# Side-chain replacements in a minibinder against a CENP-V/GFA domain protein

The target was a bacterial CENP-V/GFA domain-containing protein. Its site consisted largely of loops, with contributions from helices and strands, and presented acidic, basic and aromatic side chains.

Target sequence: MTMLEGGCACGHVRYRLAAKPMFVHCCHCRECQRQTGSAFVVNGLIESDRVDRLAGETEAVPVPGESGTPQIIHRCRLCKVALWSHYGGRRRLSFVRVGTLDEPAALPPDVHIYTRSRLPWVALPASVPAFEAYYNSKDLWPAESLERRKAIFG

Starting binder, 63 residues: QELTPEERREFMKRLMKLYKAAKKKGNKEAMEMAMEFARRLMEGDLDAEELYEMLDQLDMVLR

Predicted structure:
């Protein structure tokens, strides 16, 4: 089984995923576009204790919202590249930015979400489920992944 | 993991707060999402983890 490693742009932060993510999102929402300056963000959803920091330091940057519980983006302390996020104060679940992996092609999206704001020059593969907004995870996630998520919240 | 009556009430309060924020901003998409999430909550076909995911997504749309 191939070990998945990644890091920031300057080499300061290095990390390793100790397991395959539970599920991989490609999010086309406007906020993801603004946060990255790109057409979408690809996140691997994984237990935080399976993201092994091998080197370097991140800083936790809060992004406020209407819910009162900010998104926390972990960025390289030096080059500021965003590596993973937490939402809703749930620090045990990490949204790892697949583009920061050494081999990002290893983690293709399992689903495309918020395609209602998809940029018109971005084609979606027909073989991957796509939703204008969000989806029901119990309909798409493998049973093993659902058990993993339950374990970190139960 | 089933929701207790108190948890259901708490999630509904959170959805109403986000609906009001969406209405204040004129964000029709966020208003529609909040209504759909409230309907699903009343139907009882969601667990707490799914509801937290829905709240995260709604908050992102409102930013």
């Amino acid at each position: 089984m191939t070990m998945l490693e990644g890091g920031c742009a300057c080499g300061h932060v290095r990390y390793r995923l100790a397991a395959k993510p539970m599920f991989v999102h490609c999010c086309h929402c406007r906020e993801c576009q603004r946060q990255t300056g790109s057409a979408f963000v690809v996140n691997g959803l994984i237990e935080s204790d399976r993201v092994d920091r091998l080197a370097g330091e991140t800083e936790a940057v809060p992004v406020p919202g209407e819910s009162g519980t900010p998104q926390i983006i972990h960025r390289c302390r030096l080059c500021k590249v965003a590596l993973w996020s937490h939402y809703g104060g749930r620090r045990r679940l990490s949204f790892v930015r697949v583009g920061t992996l050494d081999e990002p092609a290893a983690l293709p999206p399992d689903v495309h979400i918020y395609t209602r704001s998809r940029l018109p020059w971005v084609a979606l593969p027909a073989s991957v489920p796509a939703f204008e907004a969000y989806y029901n995870s119990k309909d798409l996630w493998p049973a093993e992944s659902l058990e993993r998520r339950k374990a970190i919240f139960g | 993991q089933e929701l207790t009556p108190e948890e259901r009430r708490e999630f509904m309060k959170r959805l109403m707060k986000l609906y009001k924020a969406a209405k204040k901003k004129g964000n029709k998409e966020a208003m529609e999402m909040a209504m759909e999430f409230a309907r699903r909550l009343m139907e009882g076909d969601l667990d707490a983890e799914e509801l937290y995911e829905m709240l995260d997504q709604l908050d992102m749309v409102l930013r």

All structures and binding effects described here were predicted by computation, not measured in a laboratory. Each step modified the incumbent, the best design up to that point. Target residues are marked as such; all others belong to the binder.

## 1. K17->Y/D47->Y

K17 in helix 1 grazed target E66, and loop residue D47 formed a salt bridge with target K138. Per the model, the replacements probably impaired recognition severely, and they were discarded. No reliable binding arrangement emerged, so neither tyrosine could be singled out.

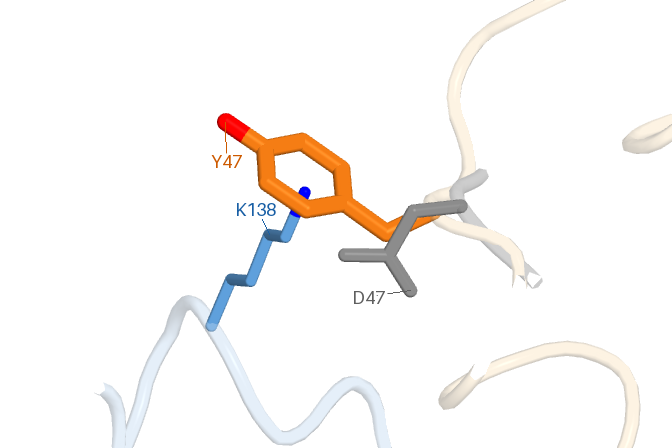
D47->Y near target K138, with the variant laid onto the earlier pose, the old side chain gray, the new one orange and target residues blue. Here and below, any dashes link polar atoms that lie close in one sampled model; the text follows the consensus of the predictions, so the two can differ.

## 2. M33->E/Y52->A/E53->D

M33 in helix 2 brushed target Y114. In helix 3, Y52 lay against target R90 and E53 paired with target R149. The predicted effect was higher affinity, and this variant became the incumbent.

E33 hydrogen-bonded to target Y114 and paired with target R116, D53 bridged target R90 and R149, and A52 touched target R90 and F153. Better charge matching plausibly contributed, although E50 lost its salt bridge to target K138.

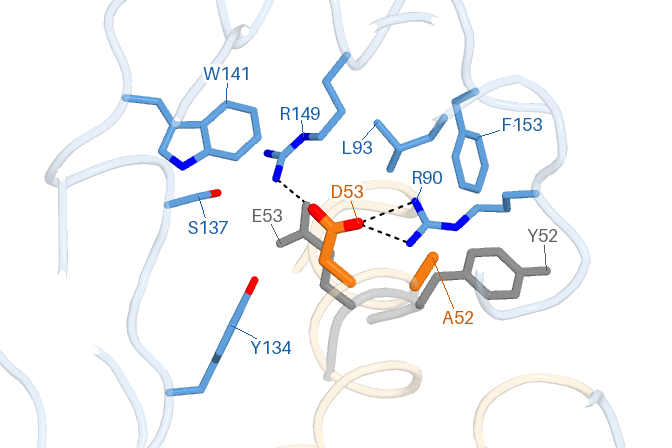
E53->D and Y52->A near target R90, R149 and F153.

## 3. L18->F/D59->N/M60->S

L18 in helix 1 touched target E66 and S67, whose backbone hydrogen-bonded to D59 in helix 3. M60 rested on target E31, C32, Q35 and Q71. With these replacements, binding was expected to be far poorer, and the incumbent stayed. The complex could not be modelled confidently; weakening D59's hold on the loop was one possible cause.

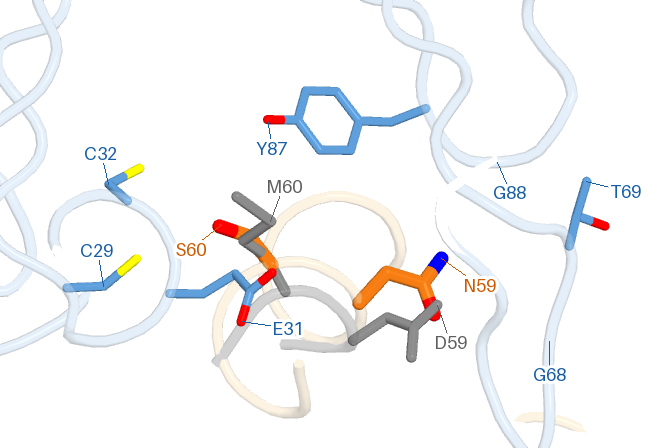
D59->N and M60->S with target E31, C32, T69 and Y87.

## 4. D53->E/M54->Q/M60->F

Along helix 3, D53 bridged target R90 and R149, M54 touched target Y134, and M60 lay beside target E31. Once altered, the binder was predicted to bind more loosely, and the variant was dropped.

F60 added contacts with target C29 and Y87, and Q54 hydrogen-bonded to target Y135 and N136, but E53 paired only with target R149. The broader contacts apparently did not mean a better fit.

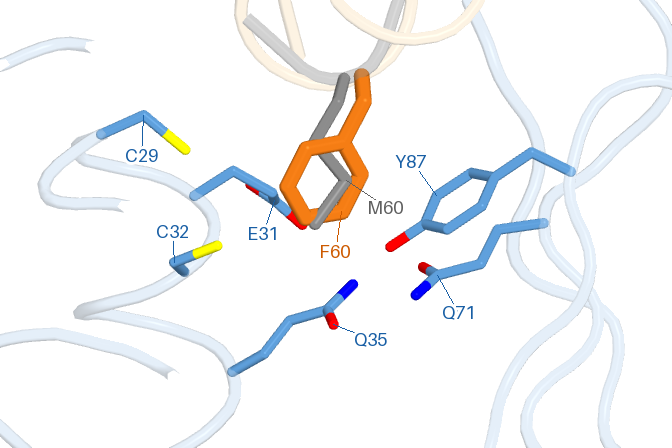
M60->F among target C29, E31, Q71 and Y87.

## 5. N27->D/R40->M/D56->N

Loop residue N27 had no lasting partner, and R40 in helix 2 hydrogen-bonded to target N136. D56 in helix 3 engaged target Y87, G88 and R90. The computed verdict was essentially neutral, leaving the incumbent in place.

D27 grazed target R116, M40 disengaged, and N56 kept only target Y87. A new salt bridge from R63 to target E31 may have offset the losses.

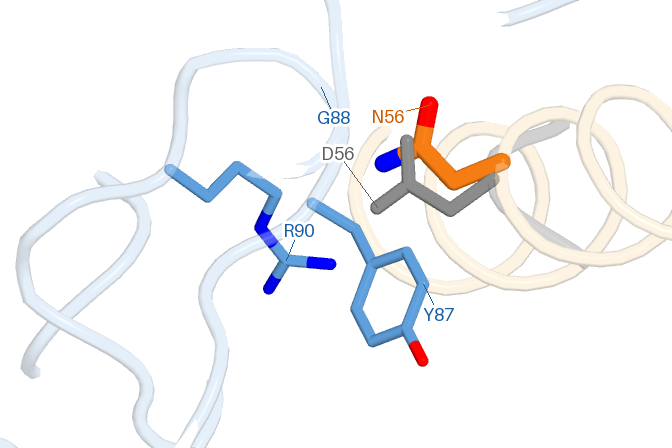
D56->N beside target Y87, G88 and R90.

## 6. R40->K/E49->R

R40 bonded to target N136, while E49 in helix 3 lay against target R149, K150 and F153. The model indicated that recognition was probably impaired, and neither replacement was kept. K40 lost its partner and R49 lost target R149, perhaps because a positive charge suited this basic patch poorly.

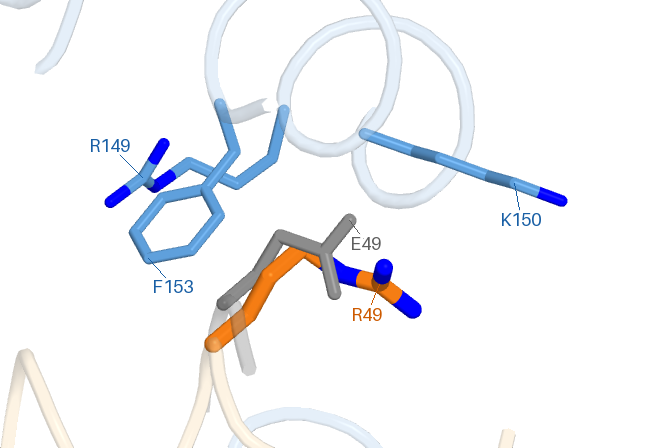
E49->R near target R149, K150 and F153.

## 7. A21->E/D59->Q/L62->Y

A21 in helix 1 touched target E66, L62 in helix 3 grazed it, and D59 hydrogen-bonded to the same loop. The replacements sharply lowered predicted affinity and were rejected.

Q59 lost the backbone hydrogen bonds, and E21 brought a like charge close to target E66. These costs probably outweighed new hydrogen bonds from E21 to target S67 and from Y62 to target R116.

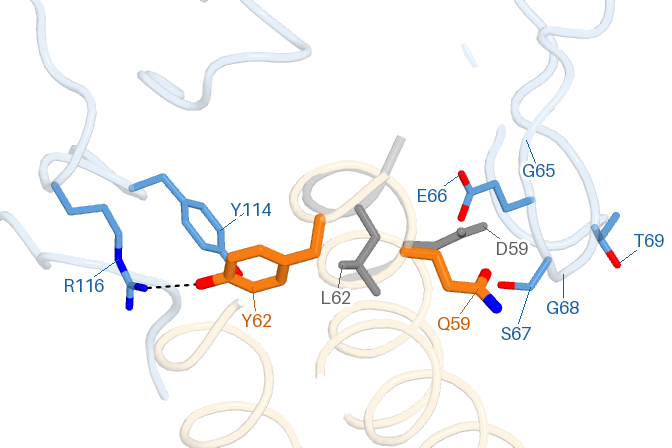
D59->Q and L62->Y with target E66, S67 and R116.

## 8. D56->W

D56 touched target Y87, hydrogen-bonded to the backbone of target G88 and paired with target R90. With tryptophan there, binding was expected to be poorer, so aspartate remained. W56 kept only the contact with target Y87, suggesting that aromatic bulk was an inadequate substitute for a small polar group.

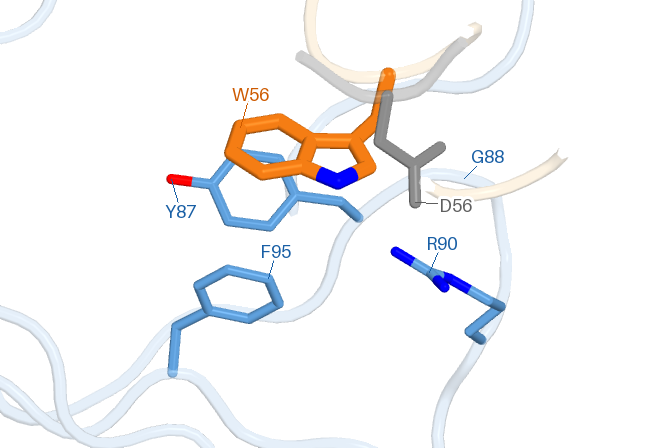
D56->W beside target Y87, G88, R90 and F95.

## 9. E33->Q/E50->D

E33 engaged target Y114 and R116, and E50 in helix 3 hydrogen-bonded to target S137. Once both were replaced, modelled binding was looser, and the incumbent stood.

Q33 kept its hydrogen bond but lacked the charge to pair with target R116. That loss may have outweighed D50's new salt bridge to target R149.

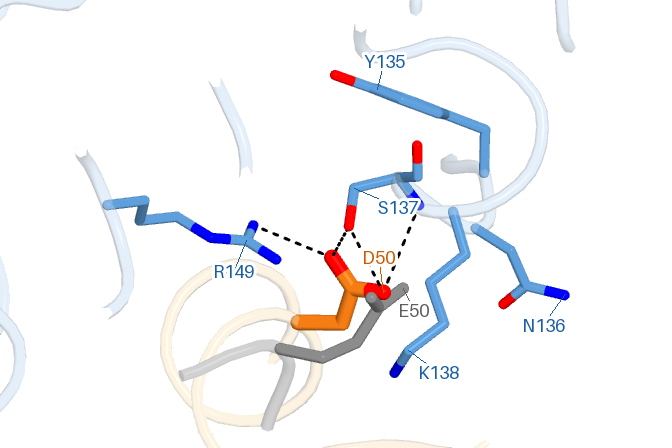
E50->D near target S137, K138 and R149.

## 10. E49->D/V61->L

In helix 3, E49 contacted target R149, K150 and F153, and V61 touched target Y114. The pair was computed to be detrimental and was set aside.

The shorter D49 reached only target F153. L61 still touched target Y114, but E33 lost its hydrogen bond to that tyrosine, possibly through crowding.

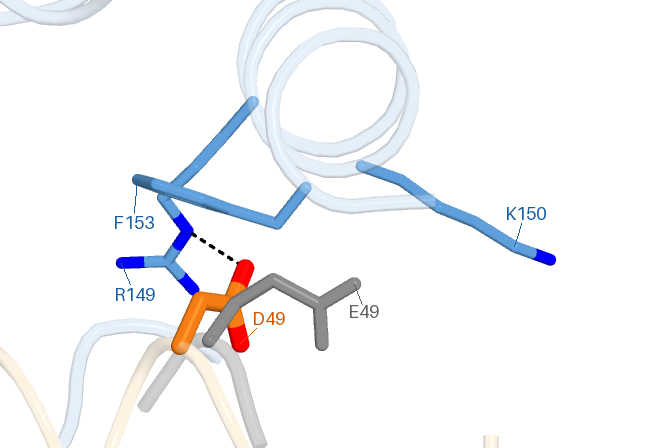
E49->D with target R149, K150 and F153.

## 11. E33->L/L62->R

E33 held target Y114 and R116, while L62 skimmed target E66. According to the model, recognition probably suffered, and the variant was not retained.

The binder shifted, L33 made no stable contact, and R62 lay against target R30, near target R34. Lost polar bonds and charge repulsion were both plausible causes.

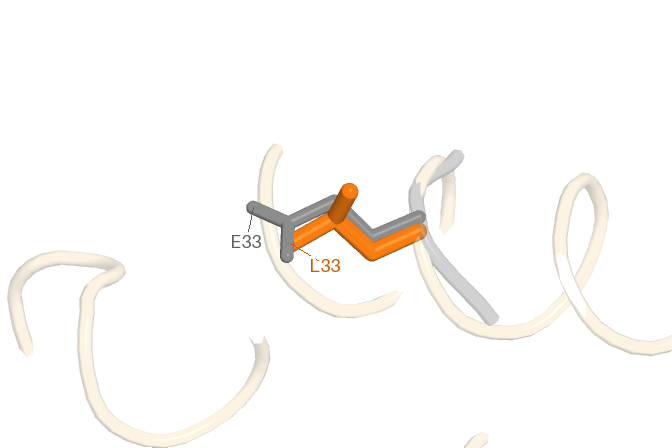
E33->L, with the old binder laid onto the new pose and no target residue close enough to draw.

## 12. K25->R/D53->H

K25 in helix 1 paired with target E66, and D53 with target R90 and R149. The result was a large fall in predicted affinity, so the incumbent remained.

R25 preserved its salt bridge, whereas H53 traded the arginine pairings for target F95 and Y134. The rigid polar ring may have fitted poorly, though the contacts did not explain so large an effect.

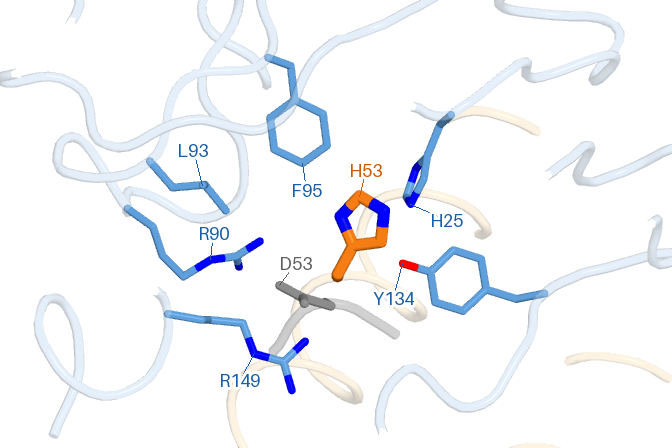
D53->H among target R90, F95, Y134 and R149.

## 13. D56->E/L62->M

D56 engaged target Y87, G88 and R90, and L62 lightly touched target E66. With both replaced, binding was expected to be much poorer, and neither was kept.

E56 retained the salt bridge but lost the backbone hydrogen bond, and M62 rested on target E66. Because N56 had lost that bond in a neutral variant, glutamate's extra length was a likelier explanation, although M62 could not be excluded.

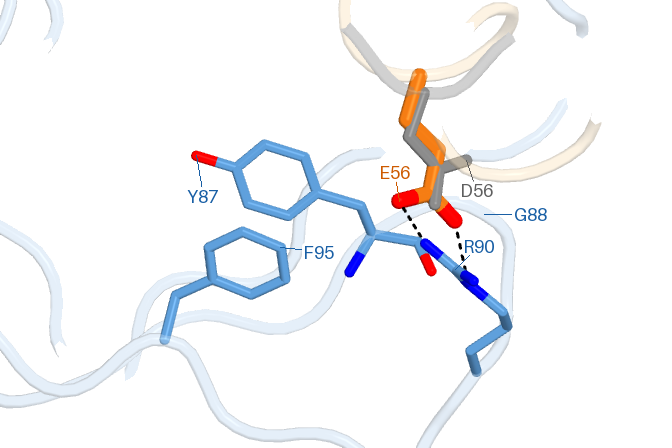
D56->E beside target Y87, G88 and R90.

## 14. D53->L/Q57->M

D53 bridged target R90 and R149, and Q57, one helical turn away, touched target Y114 and Y134. Once these were replaced, the binder was predicted to bind more tightly and became the incumbent.

L53 met target F153, M57 kept both tyrosine contacts, and R63 paired with target E31. Nonpolar side chains may have suited this aromatic surface well enough to repay the lost salt bridges.

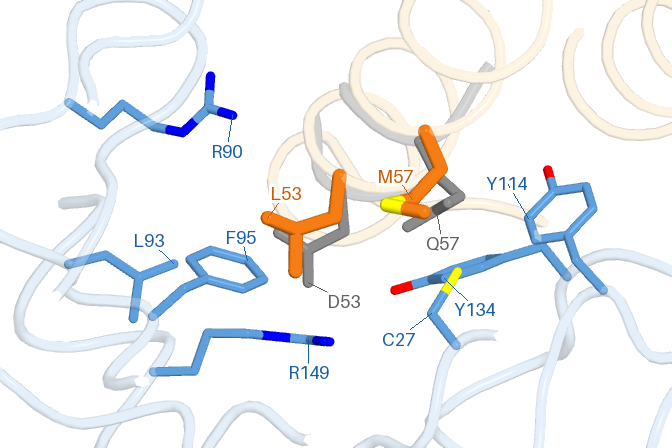
D53->L and Q57->M among target R90, F95, Y114 and Y134.

## 15. E29->A/E50->N

E29 in helix 2 leaned on target R116, and E50 hydrogen-bonded to target S137. The computed verdict was beneficial, and both replacements were carried forward.

A29 still touched target R116. N50 kept the bonds to target S137, added one to the backbone of target Y135 and contacted target N136. An amide both donates and accepts hydrogen bonds, which may have suited this stretch of backbone.

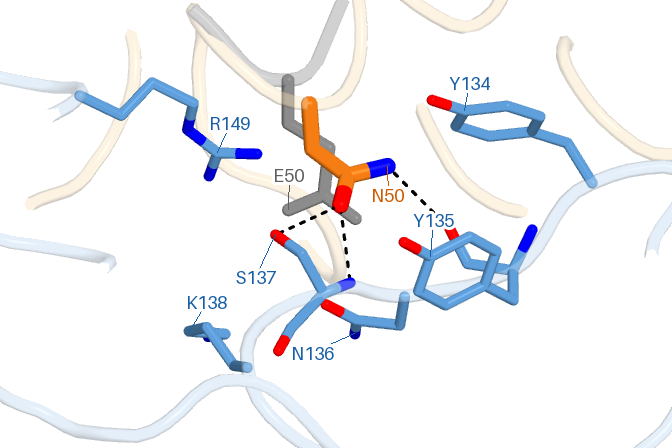
E50->N alongside target Y135, N136 and S137.

## 16. F37->I

F37 in helix 2 made only glancing contact with target Y114 and Y134. Per the model, isoleucine probably enhanced recognition, and it was retained. I37 had no persistent target partner, so the contacts did not explain the gain.

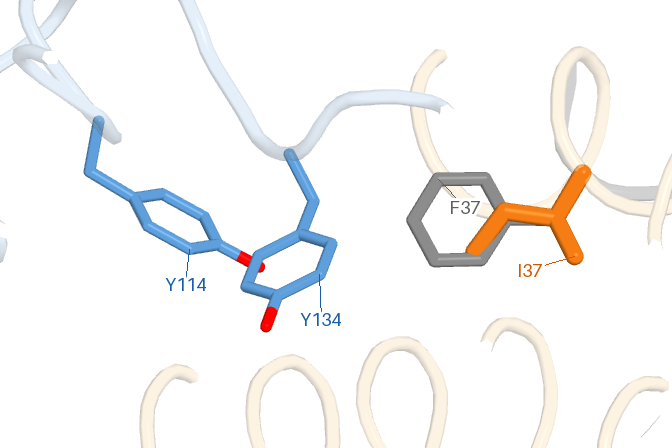
F37->I near target Y114 and Y134.

## The resulting design and the target's preferences

The best design carried E29->A/M33->E/F37->I/E50->N/Y52->A/E53->L/Q57->M. It had a confidently modelled interface and was predicted to bind far better than the starting binder.

Final sequence: QELTPEERREFMKRLMKLYKAAKKKGNKAAMEEAMEIARRLMEGDLDAENLALMLDMLDMVLR

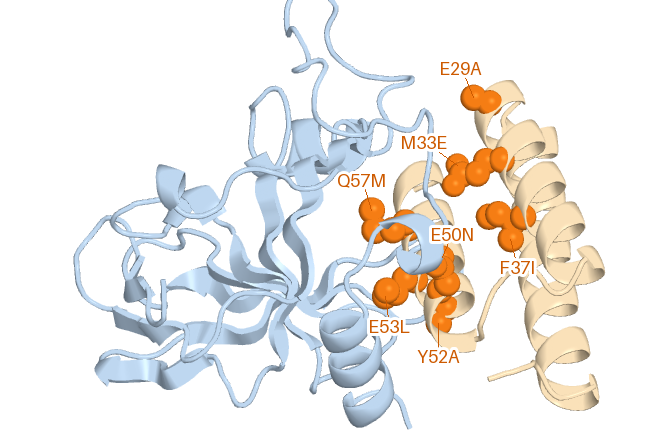
The whole final complex, with the target pale blue, the binder pale orange and side chains that differ from the start as orange spheres.

The predictions favored an interface carried mainly by helix 3, with nonpolar L53 and M57 against target Y114, Y134 and F153. Short polar side chains bonded to backbone on either side: N50 at target Y135 and S137, and D59 at target E66 and S67. Also favored were a compact aspartate or possibly asparagine at 56, glutamate at 49 beside target R149, glutamate at 33 for target Y114 and R116, and isoleucine over phenylalanine at 37.

The predictions disfavored variants with larger residues at 56, histidine at 53, amides at 59, an uncharged residue at 33, tyrosines at 17 and 47, or like charges near target E66, R34 or R149. Only D56->W and F37->I were tested alone, so the other preferences remained inferences from combined replacements.